Side-chain changes in a minibinder against lipopolysaccharide heptosyltransferase 1

An aspartate stood out on one helix of the target, lipopolysaccharide heptosyltransferase 1 from Gammaproteobacteria: a negative charge beside a largely nonpolar patch of helix and strand. A 73-residue minibinder was modelled against this site. Every structure and binding outcome here came from prediction, and none was measured.

Target sequence: MRVLIVKTSSMGDVLHTLPALTDAQQAIPGIKFDWVVEEGFAQIPSWHAAVERVIPVAIRRWRKAWFSAPIKAERKAFREALQAENYDAVIDAQGLVKSATLVTRLAHGVKHGMDWQTAREPLASLFYNRKHHIAKQQHAVERTHPANCLPKVWAIANHKPRAIMLSHSIS

Starting binder: DRSEVDRLYRALLDLKREYERLAEESGLPSSAFSILYEVIIDFLRENPEQFRRRFRVLESNYRRAIERLRRAQ

Structure prediction before any mutation:
């Protein structure tokens, strides 16, 4: 079983992912990982014996000169490295449209990520084949809280069709 | 047998929820572990005999992950 991990930042998040790989090795002996990570953290995944390849990204640096010849060559080399393997699972642990579009979409394999309600950016969930709910406290949503601007009109202005919620019957 | 697999799966989901709750309270990321372990569990559940044999490892891994979070407080 070969799995791609898409967890690029922060340094703490990358560090806290290492025990998950150790636990996976115990559950499935011989499991192997490739890991997409920001270039500044690339040493961290390399510490783990189950990681076969570390595939660096430099999204912030690439944005500064996205169309320059050196950066276009780096982005091409990244895409080729990413697409050199076919993965049993591609796990996007970021929940961001940026990682979904620039990395996860391009990889070969079944794409796993957070569902609409869990992802930090819900639109990222549109790029996953398998969508996972992760339990959170309800108050974690308050800082993106438009309700103070729309107290009584939220039912009208916040018109999410009920038919979208029927997507749970697909899984 | 299928009822046993479902019971064991629900026990793992309870541990998953406890792990996620503690990670959220500690401000630690939980998505990589939670998604990866659901992928592994789903893979193993395709063969009920295999899943029953691996259940104790899966349970132990969740309990250790929970304990690591409790010690990190």
């Amino acid at each position: 079983m070969r799995v791609l991990i898409v967890k690029t930042s922060s340094m703490g998040d990358v560090l806290h992912t290492l025990p998950a790989l150790t636990d996976a090795q115990q559950a499935i002996p011989g499991i192997k990982f490739d890991w997409v990570v920001e270039e500044g953290f690339a040493q961290i995944p390399s510490w783990h014996a189950a990681v076969e390849r570390v595939i660096p990204v430099a999204i912030r640096r690439w944005r500064k000169a996205w169309f320059s010849a050196p950066i276009k060559a780096e982005r091409k080399a990244f895409r080729e490295a990413l697409q050199a393997e076919n993965y049993d699972a591609v796990i996007d642990a970021q929940g961001l449209v940026k990682s979904a579009t620039l990395v996860t979409r391009l990889a070969h394999g079944v794409k796993h990520g957070m569902d609409w309600q869990t992802a930090r950016e819900p639109l990222a969930s549109l790029f996953y084949n398998r969508k996972h709910h992760i339990a959170k406290q309800q108050h974690a949503v308050e800082r993106t809280h438009p309700a103070n601007c729309l107290p009584k009109v939220w039912a009208i202005a916040n018109h999410k069709p009920r038919a979208i919620m029927l997507s749970h019957s697909i899984s | 047998d299928r009822s046993e697999v479902d019971r064991l799966y629900r026990a793992l989901l309870d541990l998953k929820r406890e792990y996620e709750r503690l990670a959220e309270e500690s401000g630690l990321p939980s998505s990589a572990f939670s998604i990866l372990y659901e992928v592994i569990i789903d893979f193993l559940r395709e063969n009920p005999e295999q899943f029953r044999r691996r259940f104790r490892v899966l349970e132990s891994n969740y309990r250790r992950a929970i304990e690591r979070l409790r010690r990190a407080q």

The binder's second helix laid I35, L36, V39 and I40 on the nonpolar patch. Its first helix ran beside the target loop around I134, and its third offered R64 and R68 to that aspartate, target D23. Each mutant was made from the working design, the best binder predicted up to that point.

The first mutant combined E to A at position 20, N to I at position 61 and R to P at position 68. Binder E20 and N61 had hydrogen-bonded to the backbones of target A135 and D23, respectively, and R68 had formed a salt bridge with D23. The predicted verdict was a large loss. I61 still touched D23, but all three polar links vanished and the binder shifted. Proline may also have disturbed the third helix.

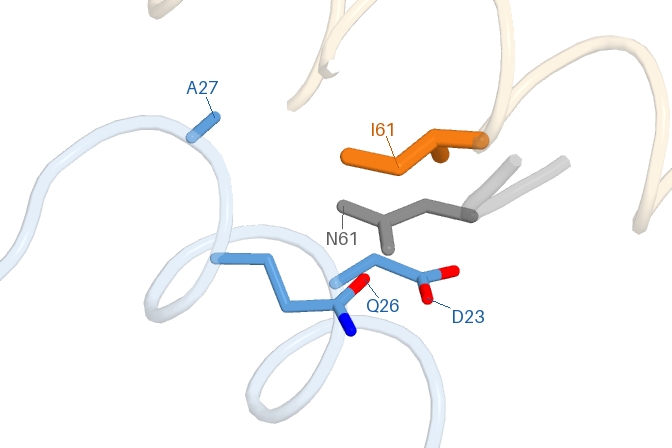
N to I at position 61, with the old side chain gray, the new one orange and target D23, Q26 and A27 blue. In every panel, a dashed line is a polar contact in that particular model; some don't hold up in repeat predictions, and the text doesn't count them.

Next came S to D at position 34, where serine had rested against target I134. Modelled with the target, this mutant seemed a much weaker binder. Aspartate kept that contact, but the binder moved, and its K16 and E20 lost their hydrogen bonds to the target loop. A charge was probably costly beside the nonpolar isoleucine.

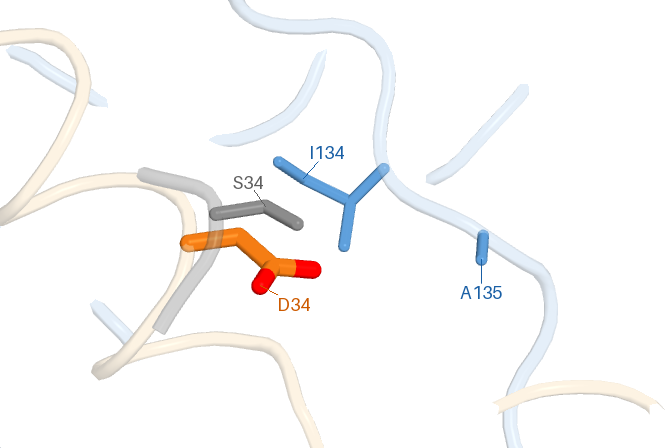
S to D at position 34 near target I134 and A135, with the old binder overlaid on the new pose.

Another mutant joined K to V at position 16, S to E at position 31 and I to F at position 35. Binder K16 and S31 had bonded to the backbones of target H133 and A93, while I35 had nestled among target I91, G113, H132 and I134. Predicted affinity was severely compromised. No reliable placement emerged, so crowding by the larger side chains at 31 and 35 remained a guess.

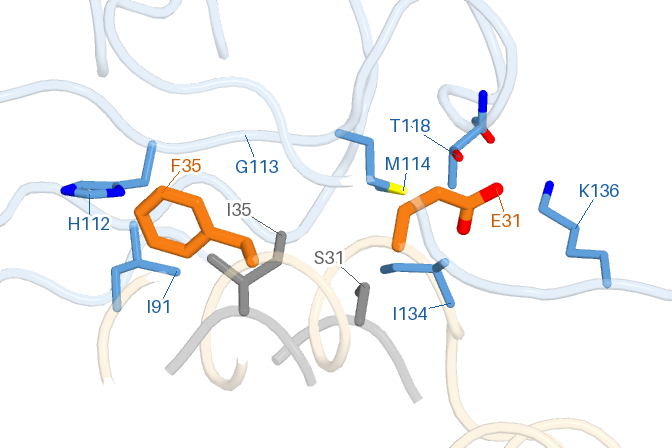
I to F at position 35 and S to E at position 31, overlaid on the earlier pose near target I91, G113, M114 and I134.

K to L at position 16 came with L to E at position 36 and R to K at position 54. Binder K16 had bonded to target H133, L36 had sat among target A20, A24, F33 and I91, and R54 had touched target P29. The working design was predicted to remain the better binder by far. The mutant found no convincing pose, plausibly because burying glutamate strips away its water without supplying a polar partner.

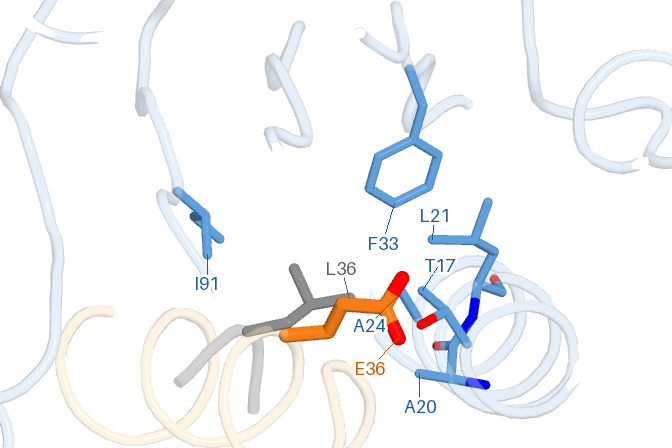
L to E at position 36, overlaid on the earlier pose among target A20, A24, F33 and I91.

E to S at position 38 shortened a side chain that had leaned on target H132 and hydrogen-bonded to it. Introducing it left predicted binding about the same, and it was not kept. Serine only grazed H132, but in the shifted pose binder F33 reached target P19 and binder Y37 bonded to target D23, perhaps compensating.

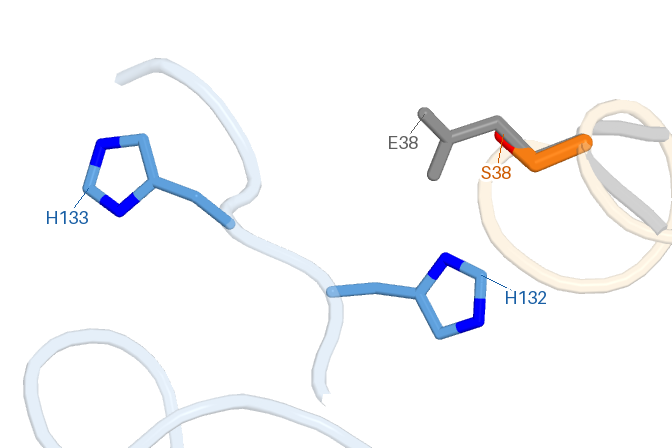
E to S at position 38 beside target H132 and H133.

The next mutant carried E to K at position 20, E to L at position 24 and R to K at position 54. The old residues had touched target I134 and A135, Q137, and P29, respectively. Computed affinity fell steeply. K20 bonded to the backbone of target H133, binder K16 lost its own bond there, and L24 and K54 made only glancing contact. Looser packing at these edges may have contributed.

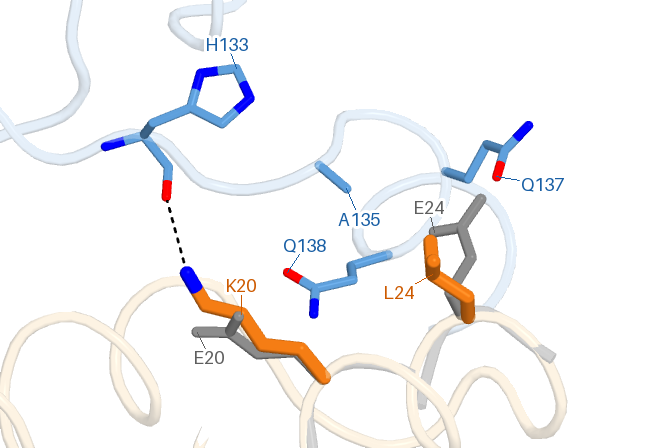
E to L at position 24 and E to K at position 20 near target H133, A135 and Q137, with the old binder overlaid on the new pose.

D to E at position 14 was paired with E to N at position 20. Binder D14 had no lasting target contact, whereas E20 had engaged target I134 and A135. The computed verdict was a gain, and this became the working design. E14 stayed off the target, N20 only brushed the loop, and the shifted binder lost the K16 hydrogen bond. These contacts did not explain the improvement.

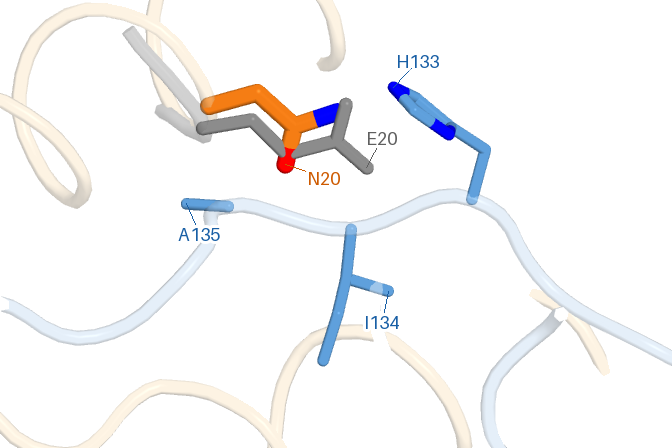
E to N at position 20 near target H133, I134 and A135, with the old binder overlaid on the new pose.

V to I at position 39 added one carbon to a side chain lying against target I91 and H112. In the modelled complex, the mutant appeared to bind far more weakly. Isoleucine kept both neighbours and also reached target A89. The space may have been too tight, though the contacts showed no clear fault. More contact did not guarantee a better design.

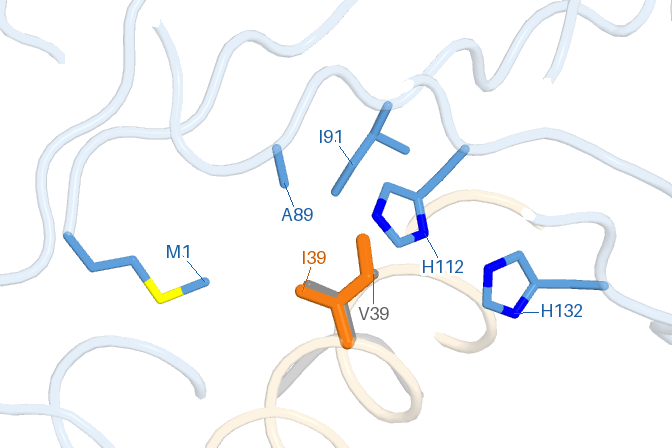
V to I at position 39 among target A89, I91 and H112.

E to K at position 25 accompanied I to E at position 40. Binder E25 had made a backbone hydrogen bond with target Q138, and I40 had covered target A24 and I28. Expected affinity was badly impaired. The binder could not be placed with confidence. A charge on the second helix's nonpolar face was the likelier cause, although neither change was tested alone.

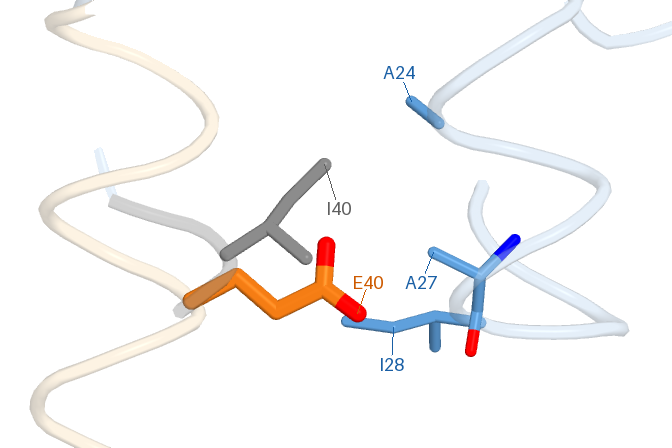
I to E at position 40, overlaid on the earlier pose near target A24, A27 and I28.

Then came L to Y at position 36, N to T at position 61 and A to W at position 72. Binder L36 had filled its nonpolar pocket, N61 had bonded to target D23, and A72 had no regular partner. The prediction favored the working design by a wide margin. The mutant docked differently, with Y36 against target V97, K98 and L102 and neither T61 nor W72 engaged. Tyrosine may have been too large for the original pocket.

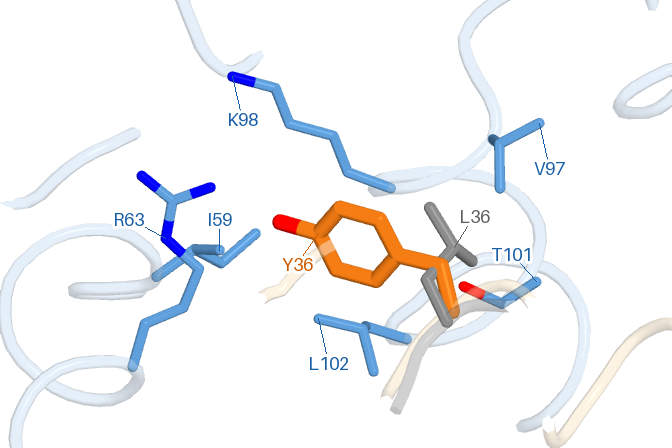
L to Y at position 36 near target V97, K98 and L102, with the old binder overlaid on the new pose.

A to R at position 23 and E to M at position 24 altered the first helix. Binder A23 had skimmed target A135, and E24 had made a backbone hydrogen bond with target Q138. Introducing the pair sharply lowered predicted binding. R23 bonded to the backbone of A135 and M24 lay against that same residue, so the new contacts left the size of the loss unexplained.

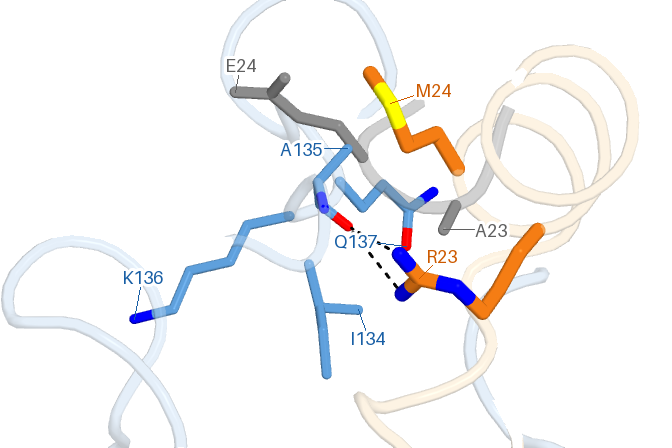
E to M at position 24 and A to R at position 23 beside target I134, A135, K136 and Q137.

L to Y at position 36 returned, now with V to A at position 57. Leucine had occupied the pocket around target A20 and I91, and valine had touched target Q26 and A27. Modelled affinity dropped far below that of the working design. No dependable pose emerged. Both tyrosine mutants pointed to a size limit at 36, though each carried other changes.

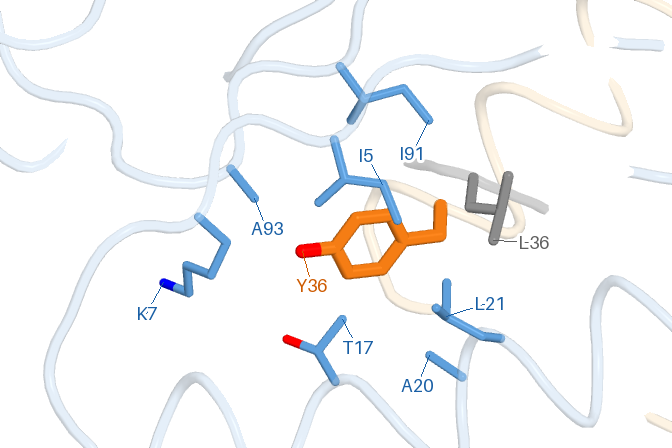
L to Y at position 36 near target T17, A20, L21 and I91.

F to Y at position 33 added a hydroxyl to a binder ring resting on target A20 and D23. The predicted verdict was a gain, and the change was carried forward. Tyrosine kept both contacts, reached target P19 and hydrogen-bonded to D23, while binder S31 gained a bond to target K7. The hydroxyl probably helped by giving the aspartate a partner without sacrificing ring packing.

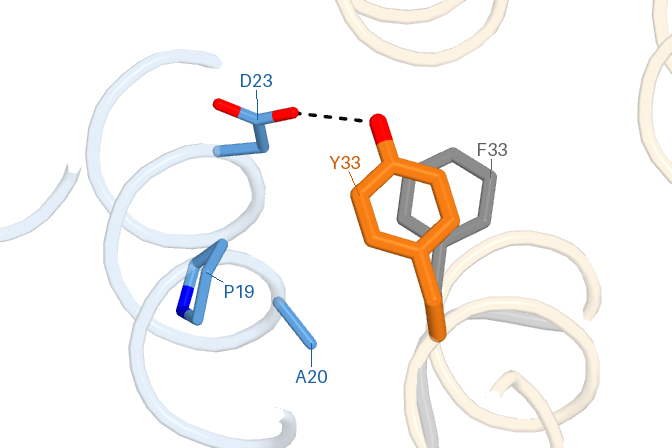
F to Y at position 33 beside target P19, A20 and D23.

The following mutant combined N to E at position 20, Y to F at position 37 and E to S at position 38. The old residues had contacted target I134, D23 and H132, respectively. Modelled in complex, it seemed a stronger binder and became the working design. E20 recovered its bond to the backbone of target A135, F37 spread across target D23, A24 and A27, and S38 scarcely met H132. The restored bond or the broader ring packing may have helped, but the pose shifted and no single change could be credited.

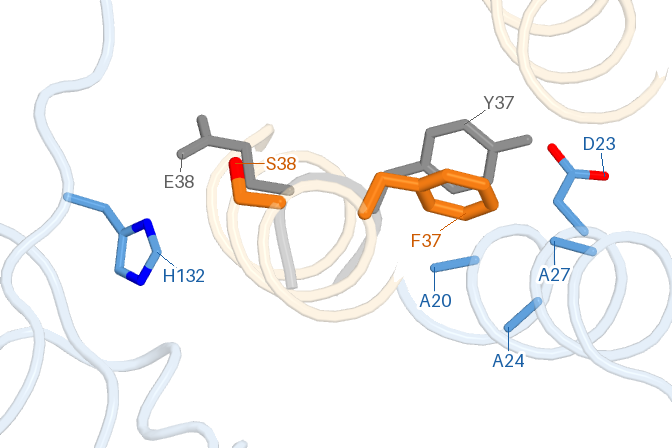
Y to F at position 37 and E to S at position 38 near target D23, A24, A27 and H132, with the old binder overlaid on the new pose.

E to T at position 25 came with I to L at position 40 and R to K at position 68. Binder E25 had touched target H139, I40 had covered target A24 and I28, and R68 had paired with target D23. Computed affinity was heavily compromised. L40 kept its neighbours and added target M1, T25 only grazed target Q138, and K68 made no lasting contact. Lysine kept the charge but perhaps lacked the reach and geometry for the salt bridge.

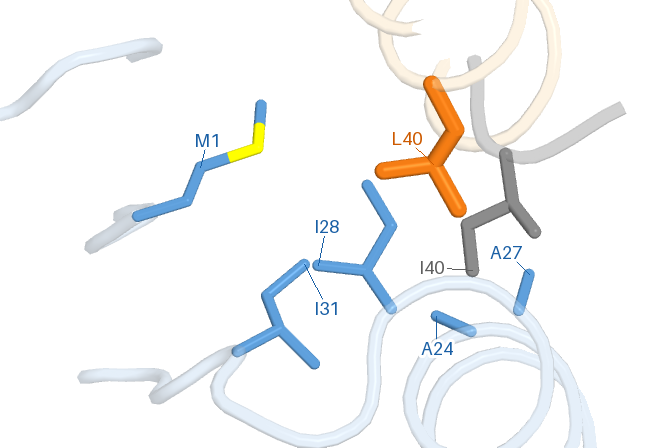
I to L at position 40 near target M1, A24 and I28.

R to E at position 68 reversed the charge of a side chain that had bridged to target D23. The working design was expected to bind far better than this mutant. Glutamate held no steady contact, the pose shifted, and binder R64 lost its hydrogen bond to target Q26. Made alone, this change gave the clearest sign that D23 favored a positive partner here.

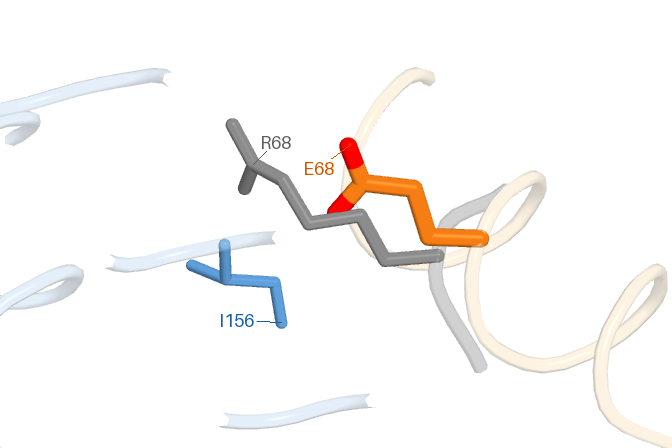
R to E at position 68 with target I156 drawn and the old binder overlaid on the new pose.

The best design overall carried D to E at position 14, F to Y at position 33, Y to F at position 37 and E to S at position 38, with position 20 back at its original glutamate. It had a confidently modelled interface and was predicted to bind far better than the start.

Final binder: DRSEVDRLYRALLELKREYERLAEESGLPSSAYSILFSVIIDFLRENPEQFRRRFRVLESNYRRAIERLRRAQ

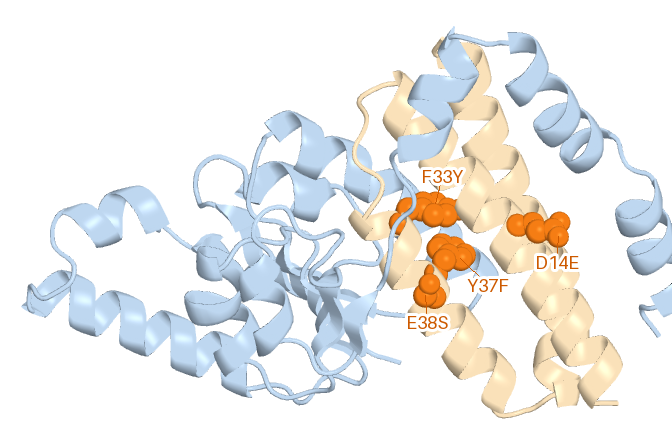
The final complex, with the target pale blue, the binder pale orange and side chains that differ from the start as orange spheres.

The predictions favored a closely fitted aliphatic core of binder I35, L36, V39 and I40 against the target's nonpolar patch. Around target D23, they favored a hydrogen-bonding tyrosine at binder position 33 and a salt-bridging arginine at 68, with N61 bonding to the target backbone and F37 packed alongside. Small serines remained at 31 and 34, position 38 tolerated glutamate or serine, and both glutamate and asparagine at 20 appeared in improved designs.

The clearest things to avoid, each tested alone, were aspartate at 34, isoleucine at 39 and glutamate at 68. With less certainty, because other changes came along, the predictions also disfavored negative charges at 36 or 40, aromatic rings at 35 or 36, and lysine or proline in place of R68.